Scientist: The target is 6-carboxy-5,6,7,8-tetrahydropterin synthase from Gammaproteobacteria: MTLSEQTPTTYGLYTLKVNAQFCSAHALRDYPGDCRRLHGHNWKVETEVEARVLDDIGIAIDFKAIKAATRQLADSLDHQFLNDIEPFDRINPSAENLAAWFYRQLSITLNSAHVNVAAVTLWETDNACVRYSEVAA

The starting nanobody, numbered sequentially along its chain, is: EVQLLESGGGEVQPGGSLRLSCAASGFTVSTSSMSWYRQAPGKQREWVSVILDIGIKIYAESVKGRFTISRDNAKNTLYLQMSSLRAEDTAVYYCAKIEYVGGRLDHYWGQGTLVTVKP

This is the structural model for those sequences.
Amino acid sequence: MTLSEQTPTTYGLYTLKVNAQFCSAHALRDYPGDCRRLHGHNWKVETEVEARVLDDIGIAIDFKAIKAATRQLADSLDHQFLNDIEPFDRINPSAENLAAWFYRQLSITLNSAHVNVAAVTLWETDNACVRYSEVAA
Amino acid sequence: EVQLLESGGGEVQPGGSLRLSCAASGFTVSTSSMSWYRQAPGKQREWVSVILDIGIKIYAESVKGRFTISRDNAKNTLYLQMSSLRAEDTAVYYCAKIEYVGGRLDHYWGQGTLVTVKP
């Protein structure tokens, strides 16, 4: 009997996380409850970036790059009425839509051959969040 | 066919300024996410700045406050205004178009333009 039986292949996955906060107001059009009215949140956005490959000094991507992209994108929404900002002048600025928006813009900014945005988590309050990720179809 | 042609590189003294241009054809710059990258000798290509299709501009921390990304829709051209240049800014600078379709992200690269900041 040989010992050449298939051995499962595993490899490490690094997930780097940073967060940023912003304050903004929104209203959910056609919502059948209180959220239809203008109201505000101290939003927290967390960016997850994953990589399987490190560079020559053992870095997947500099945390400063993730922080810079996340903070600057969050700053673009800070102290705003989200319903007035494209695309939220056309689609409801729900937590779900905001999380997907962050995910797409951060992916455009940060993704590379070895590094991708894996998910964005957006907290409306300390106790409620939406995590958005994309899977291949 | 997507084509990107960078220009405006050259030699400059520390503290000086340069403006890089990226003339685009085969697509519309004003509705695309466009980016600048740079690669110093012996180093990996690094992201410098992006202007998202919605107009938001984002900068790497090392260049924020010194570099400005912009576009001219009439000329279909992306720009990078560089000021307060330092020796560590010496690199080949690349323009890129970034396309995000169906969860796939593609970069379309120019050929690069060399910026040398004299010591």

Colleague: Every structure and outcome here is a computed prediction, with nothing measured in a lab.

Scientist: The first design pairs D53R with I54L in the binder's CDR2. D53 has no steady partner, while I54 rests on target W101. What is the expected affinity change?

Colleague: A large decrease. No reliable binding pose emerges. Arginine may be unwelcome near target R90, or leucine may fit W101 poorly, but the two effects can't be separated.

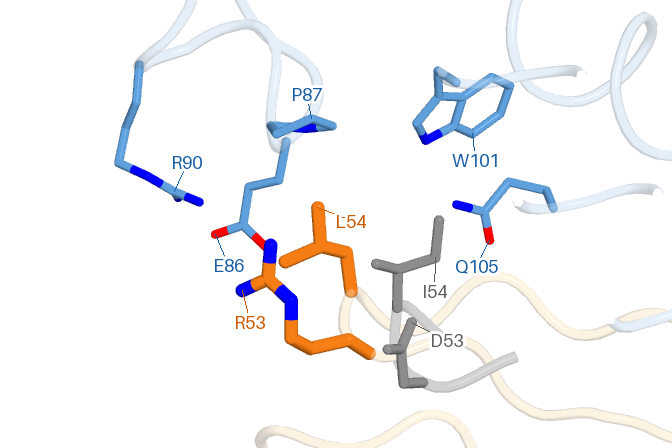
D53R and I54L near target R90, W101 and Q105, with old side chains gray, new ones orange and target residues blue. The close-ups each come from a single predicted structure, whose polar contacts are dashed; the text follows the consensus of the predictions, so the two can differ.

Scientist: Binder I56 lies against target S76 and W101. Is I56D predicted to strengthen or weaken binding?

Colleague: To weaken it greatly, leaving no convincing complex. Aspartate probably pays heavily for shedding water where a hydrophobic side chain used to sit.

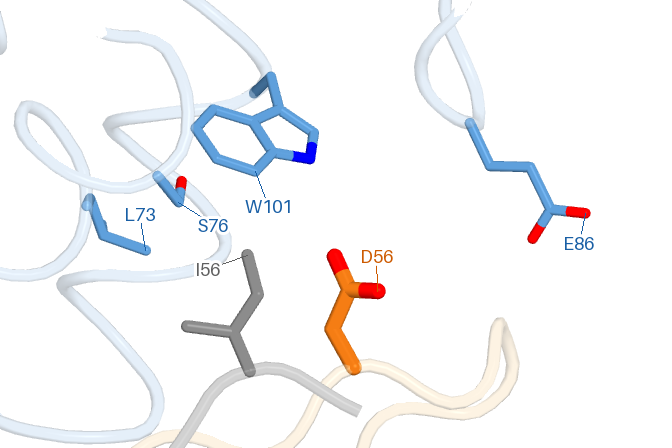
I56D beside target L73, S76 and W101.

Scientist: Binder S33, in CDR1, grazes target I108, and binder I58 meets target A69, Q72 and L73. Does S33R with I58W disrupt association?

Colleague: Yes, predicted association is severely disrupted, and the binder's placement becomes uncertain. Both replacements are much larger, so either could crowd the target's helices.

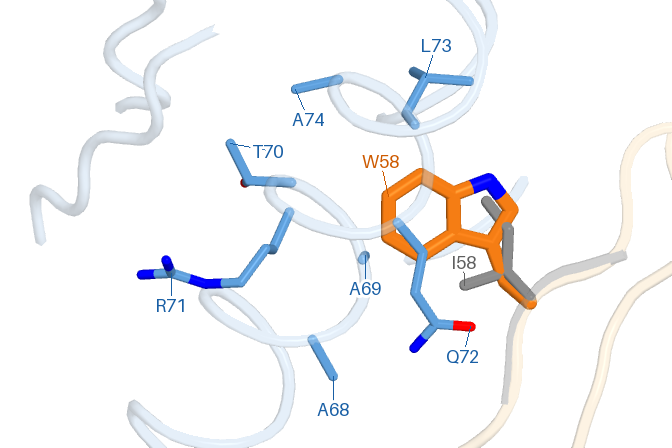
I58W laid onto the earlier design's pose, near target A69, Q72 and L73.

Scientist: In CDR3, binder I98 touches target I108. Does I98V improve binding?

Colleague: Yes, predicted binding improves, and this design becomes the current lead. Valine still touches I108, so the contacts don't explain the gain. Perhaps being one carbon smaller lets it fit more comfortably.

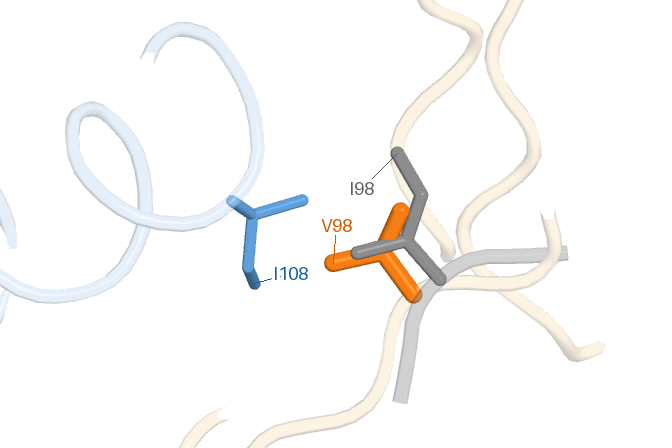
I98V next to target I108.

Scientist: In the current lead, binder Y100 leans on target R104 and I108 and hydrogen-bonds to E134. How is affinity expected to change with Y100V?

Colleague: Hardly at all, so the lead keeps tyrosine. Valine contacts target R104, S107 and I108, and the pose shifts. Binder D53 now hydrogen-bonds to target Q105, and the backbone of binder G102 to E134. Binder I56 moves from target S76 to Q72, while binder W47 loses T109 and I58 loses Q72. The gains may offset the losses, including tyrosine's hydrogen bond.

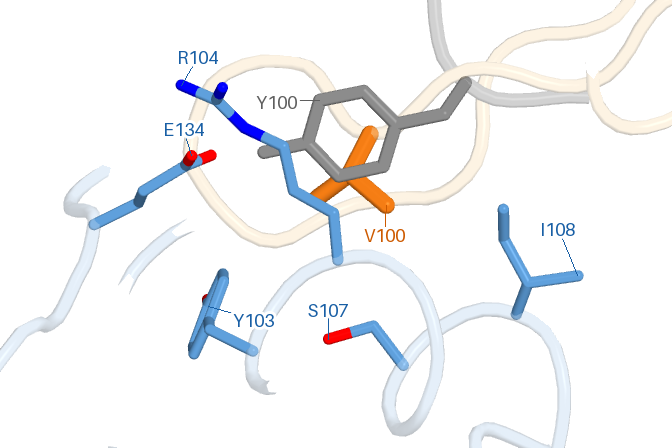
Y100V among target R104, S107, I108 and E134.

Scientist: Binder Y59 makes a backbone hydrogen bond to target Q72, and binder V98 touches I108. Are Y59N and V98W together predicted to strengthen or weaken binding?

Colleague: To weaken it sharply, with no dependable pose. A backbone bond needn't require tyrosine, so I suspect tryptophan's bulk, though neither substitution is isolated.

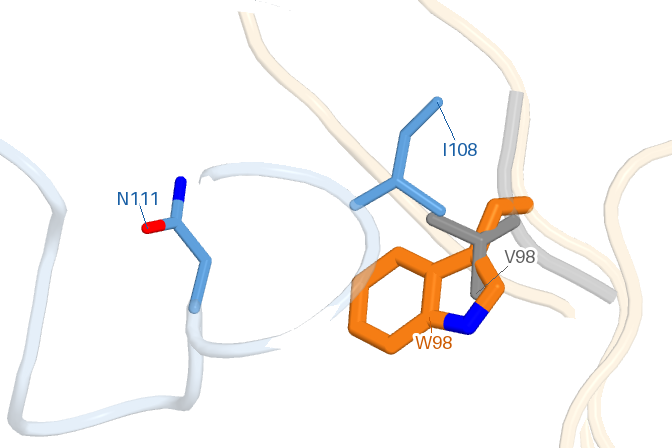
V98W near target I108 and N111.

Scientist: Binder I58 now sits against target Q72 and L73. Does I58L, combined with a V98I reversion beside target I108, disrupt association?

Colleague: Yes, the predicted loss is large, and the binder finds no clear placement. The starting design holds a pose with I98, which suggests I58L contributes. Leucine branches farther from the backbone and may fit this helix poorly.

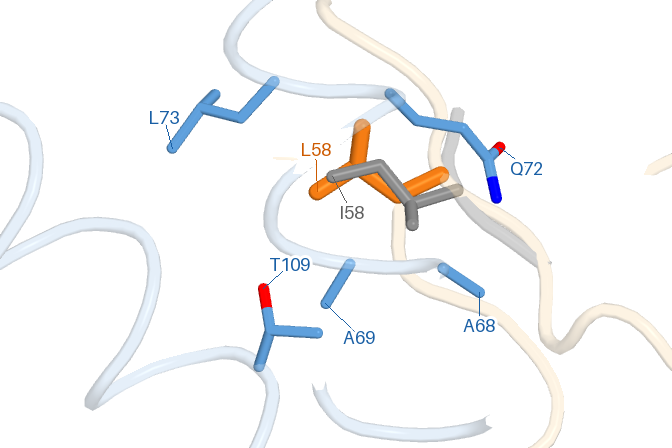
I58L beside target A69, Q72 and L73.

Scientist: Back to binder Y100, with its contacts to target R104, I108 and E134. What affinity change is expected for Y100E?

Colleague: A steep decrease, without a trustworthy pose. Since valine is tolerated, losing the ring is unlikely to be the whole cause. Glutamate probably repels E134 and makes a poor neighbor for nonpolar I108, despite the positive R104 nearby.

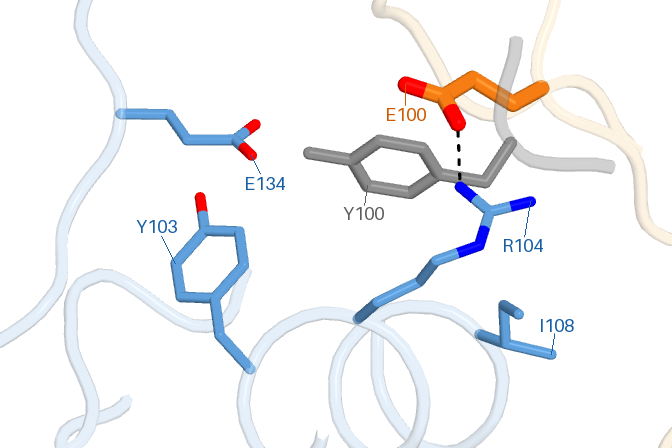
Y100E among target Y103, R104, I108 and E134.

Scientist: Binder L52 presses against target Q105 and I108, and binder S33 only brushes I108. Should S33M with L52T strengthen or weaken binding?

Colleague: The prediction is much weaker binding, with no settled arrangement. Threonine may be too short and polar to replace leucine, or methionine may overfill the space around position 33.

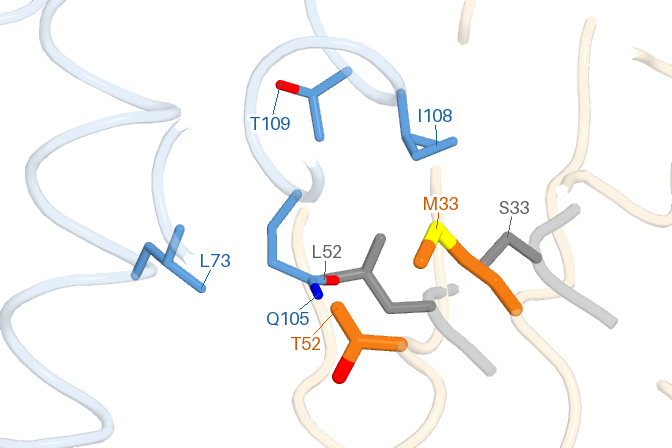
L52T and S33M near target Q105, I108 and T109.

Scientist: Binder S33 and V98 both border target I108. Does S33D with V98Y disrupt association?

Colleague: Yes, modelled association suffers badly, and no credible pose remains. Either a charge or a bulky ring beside that isoleucine could be responsible.

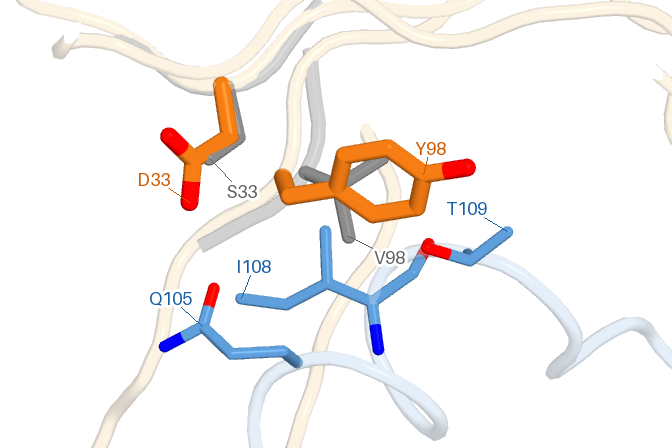
V98Y and S33D laid onto the earlier design's pose, near target Q105, I108 and T109.

Scientist: In the current lead, binder I56 touches target S76, and binder L105, in CDR3, touches target S107, I108 and N111. Does I56L with L105V improve binding?

Colleague: Yes, predicted binding improves greatly, and both join V98 in the current lead. L56 reaches target L73 as well as S76, while V105 keeps S107 and N111 but leaves I108. Binder D53 gains a salt bridge to target R104, binder I54 reaches Q105, and binder Y100 reaches Y103. The smaller valine may let the binder settle more snugly, though this pair alone can't assign credit.

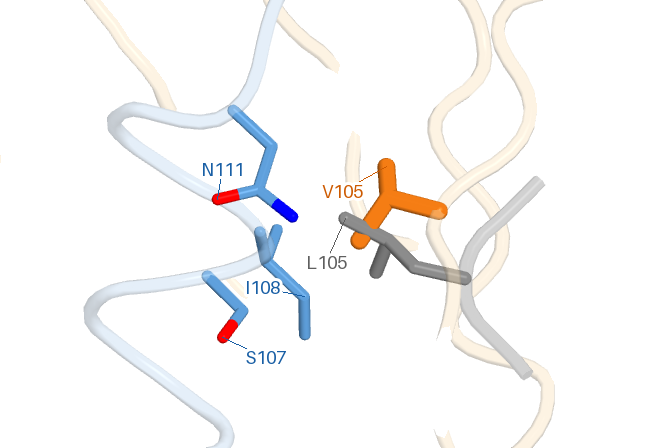
L105V beside target S107, I108 and N111.

Scientist: Binder L52 contacts target Q105 and I108, and binder I54 contacts W101 and Q105. What is the expected affinity change for L52H with I54R?

Colleague: A decrease. Histidine keeps leucine's partners and adds hydrogen bonds to target Q105 and T109. Arginine leaves isoleucine's partners for target E86, close to the positive R90. Repulsion, lost hydrophobic contact or the cost of burying histidine may outweigh the new bonds.

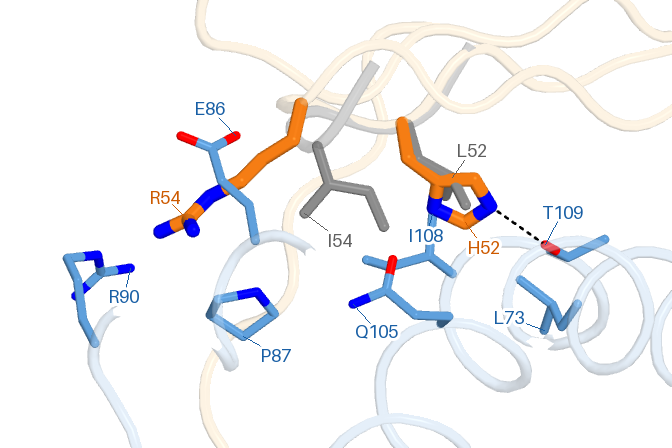
L52H and I54R among target E86, R90, Q105, I108 and T109.

Scientist: Binder V98 touches target I108, and the backbone of binder G103 hydrogen-bonds to target E134. Is V98I with G103S predicted to strengthen or weaken binding?

Colleague: To weaken it substantially. I98 still meets I108, but S103 bonds to the backbone of target V135 instead of E134. Binder V105 picks up I108, while binder I54 loses Q105 and L56 loses L73. Isoleucine already looks less favorable at 98, and serine may add to the cost by restricting the loop's shape.

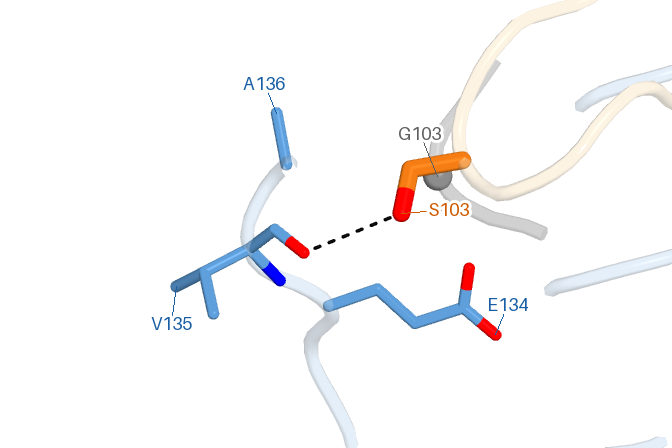
G103S near target E134, V135 and A136.

Scientist: Binder L52 lies on target Q105 and I108, and binder D53 pairs with target R104. Does L52R with D53S disrupt association?

Colleague: Yes, the prediction is severe disruption, with no well-defined complex. Serine can't form the salt bridge, and arginine brings a long, charged side chain to a partly nonpolar surface. Either could account for it.

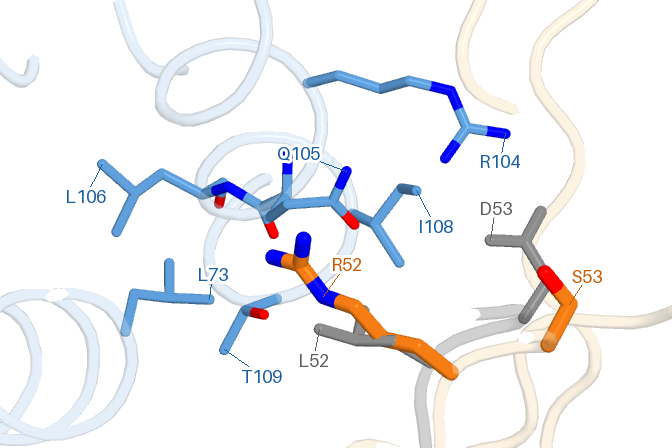
L52R and D53S laid onto the earlier design's pose, near target R104, Q105 and I108.

Scientist: Binder L56 touches target L73 and S76. Does the reversion L56I improve binding?

Colleague: No, it's predicted to be roughly neutral, so L56 stays. Isoleucine keeps both partners and adds target W101. Either hydrophobic shape seems to serve, which points to L105V as the main source of the earlier paired gain.

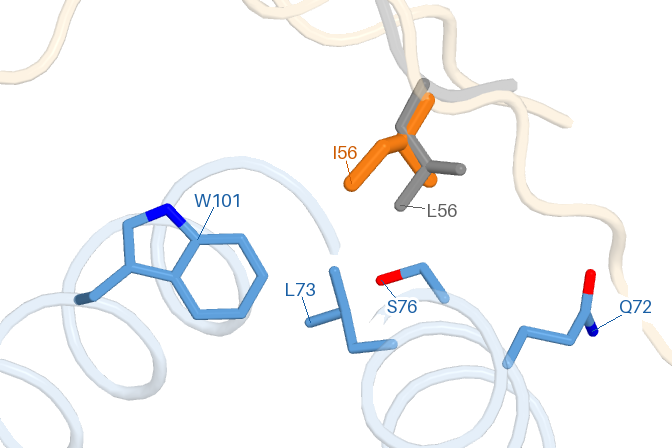
L56I beside target L73, S76 and W101.

Scientist: And L52I, where the binder's leucine meets target Q105 and I108? What affinity change is expected?

Colleague: A decrease. Isoleucine keeps Q105 but loses I108, while binder I54 loses target Q105 and binder L56 loses L73. Branching nearer the backbone probably spoils the reach to I108 and unsettles the neighboring loop.

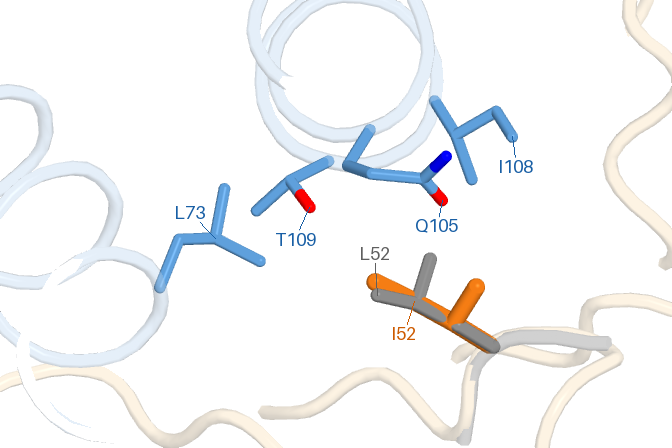
L52I near target L73, Q105, I108 and T109.

Scientist: Which design is best overall?

Colleague: The one carrying I56L, I98V and L105V. It has a confidently modelled interface and is predicted to bind far better than the start: EVQLLESGGGEVQPGGSLRLSCAASGFTVSTSSMSWYRQAPGKQREWVSVILDIGLKIYAESVKGRFTISRDNAKNTLYLQMSSLRAEDTAVYYCAKVEYVGGRVDHYWGQGTLVTVKP

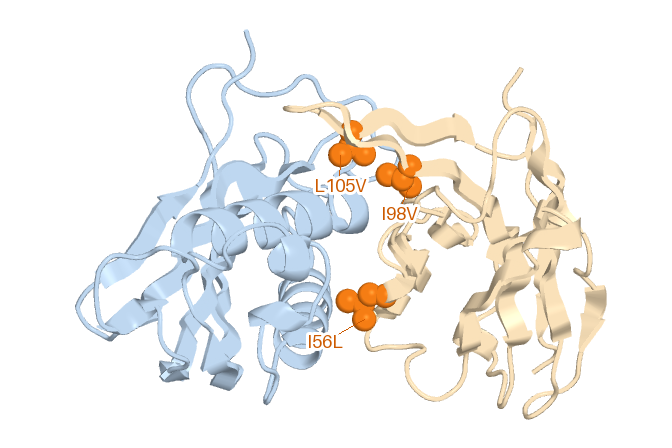
The whole final complex, with the target pale blue, the binder pale orange and the side chains that differ from the start as orange spheres.

Scientist: So what does this target want from a binder?

Colleague: The predictions favor closely fitted hydrophobic side chains against its helices. In CDR2, that means leucine at 52 for target Q105 and I108, and leucine or isoleucine at 56 for target L73 and S76. Isoleucine seems worth keeping at 54 and 58, though that evidence comes from paired substitutions. In CDR3, compact valines are favored at 98, against target I108, and at 105, against S107 and N111. Position 100 accepts tyrosine or valine.

Around these, binder D53 pairs with target R104, and binder Y100 and the G103 backbone hydrogen-bond to E134. Binder W47, V50, Y59 and K64 complete the modelled interface around target A69, Q72 and T109.

The predictions argue against acidic residues at 56 or 100. Less certainly, because the substitutions come in pairs, they disfavor arginine at 52 through 54, large aromatics at 58 or 98, and replacing the small S33 or G103. Shape appears to matter alongside hydrophobicity, since swapping leucine for isoleucine is neutral at 56 but costs predicted binding at 52.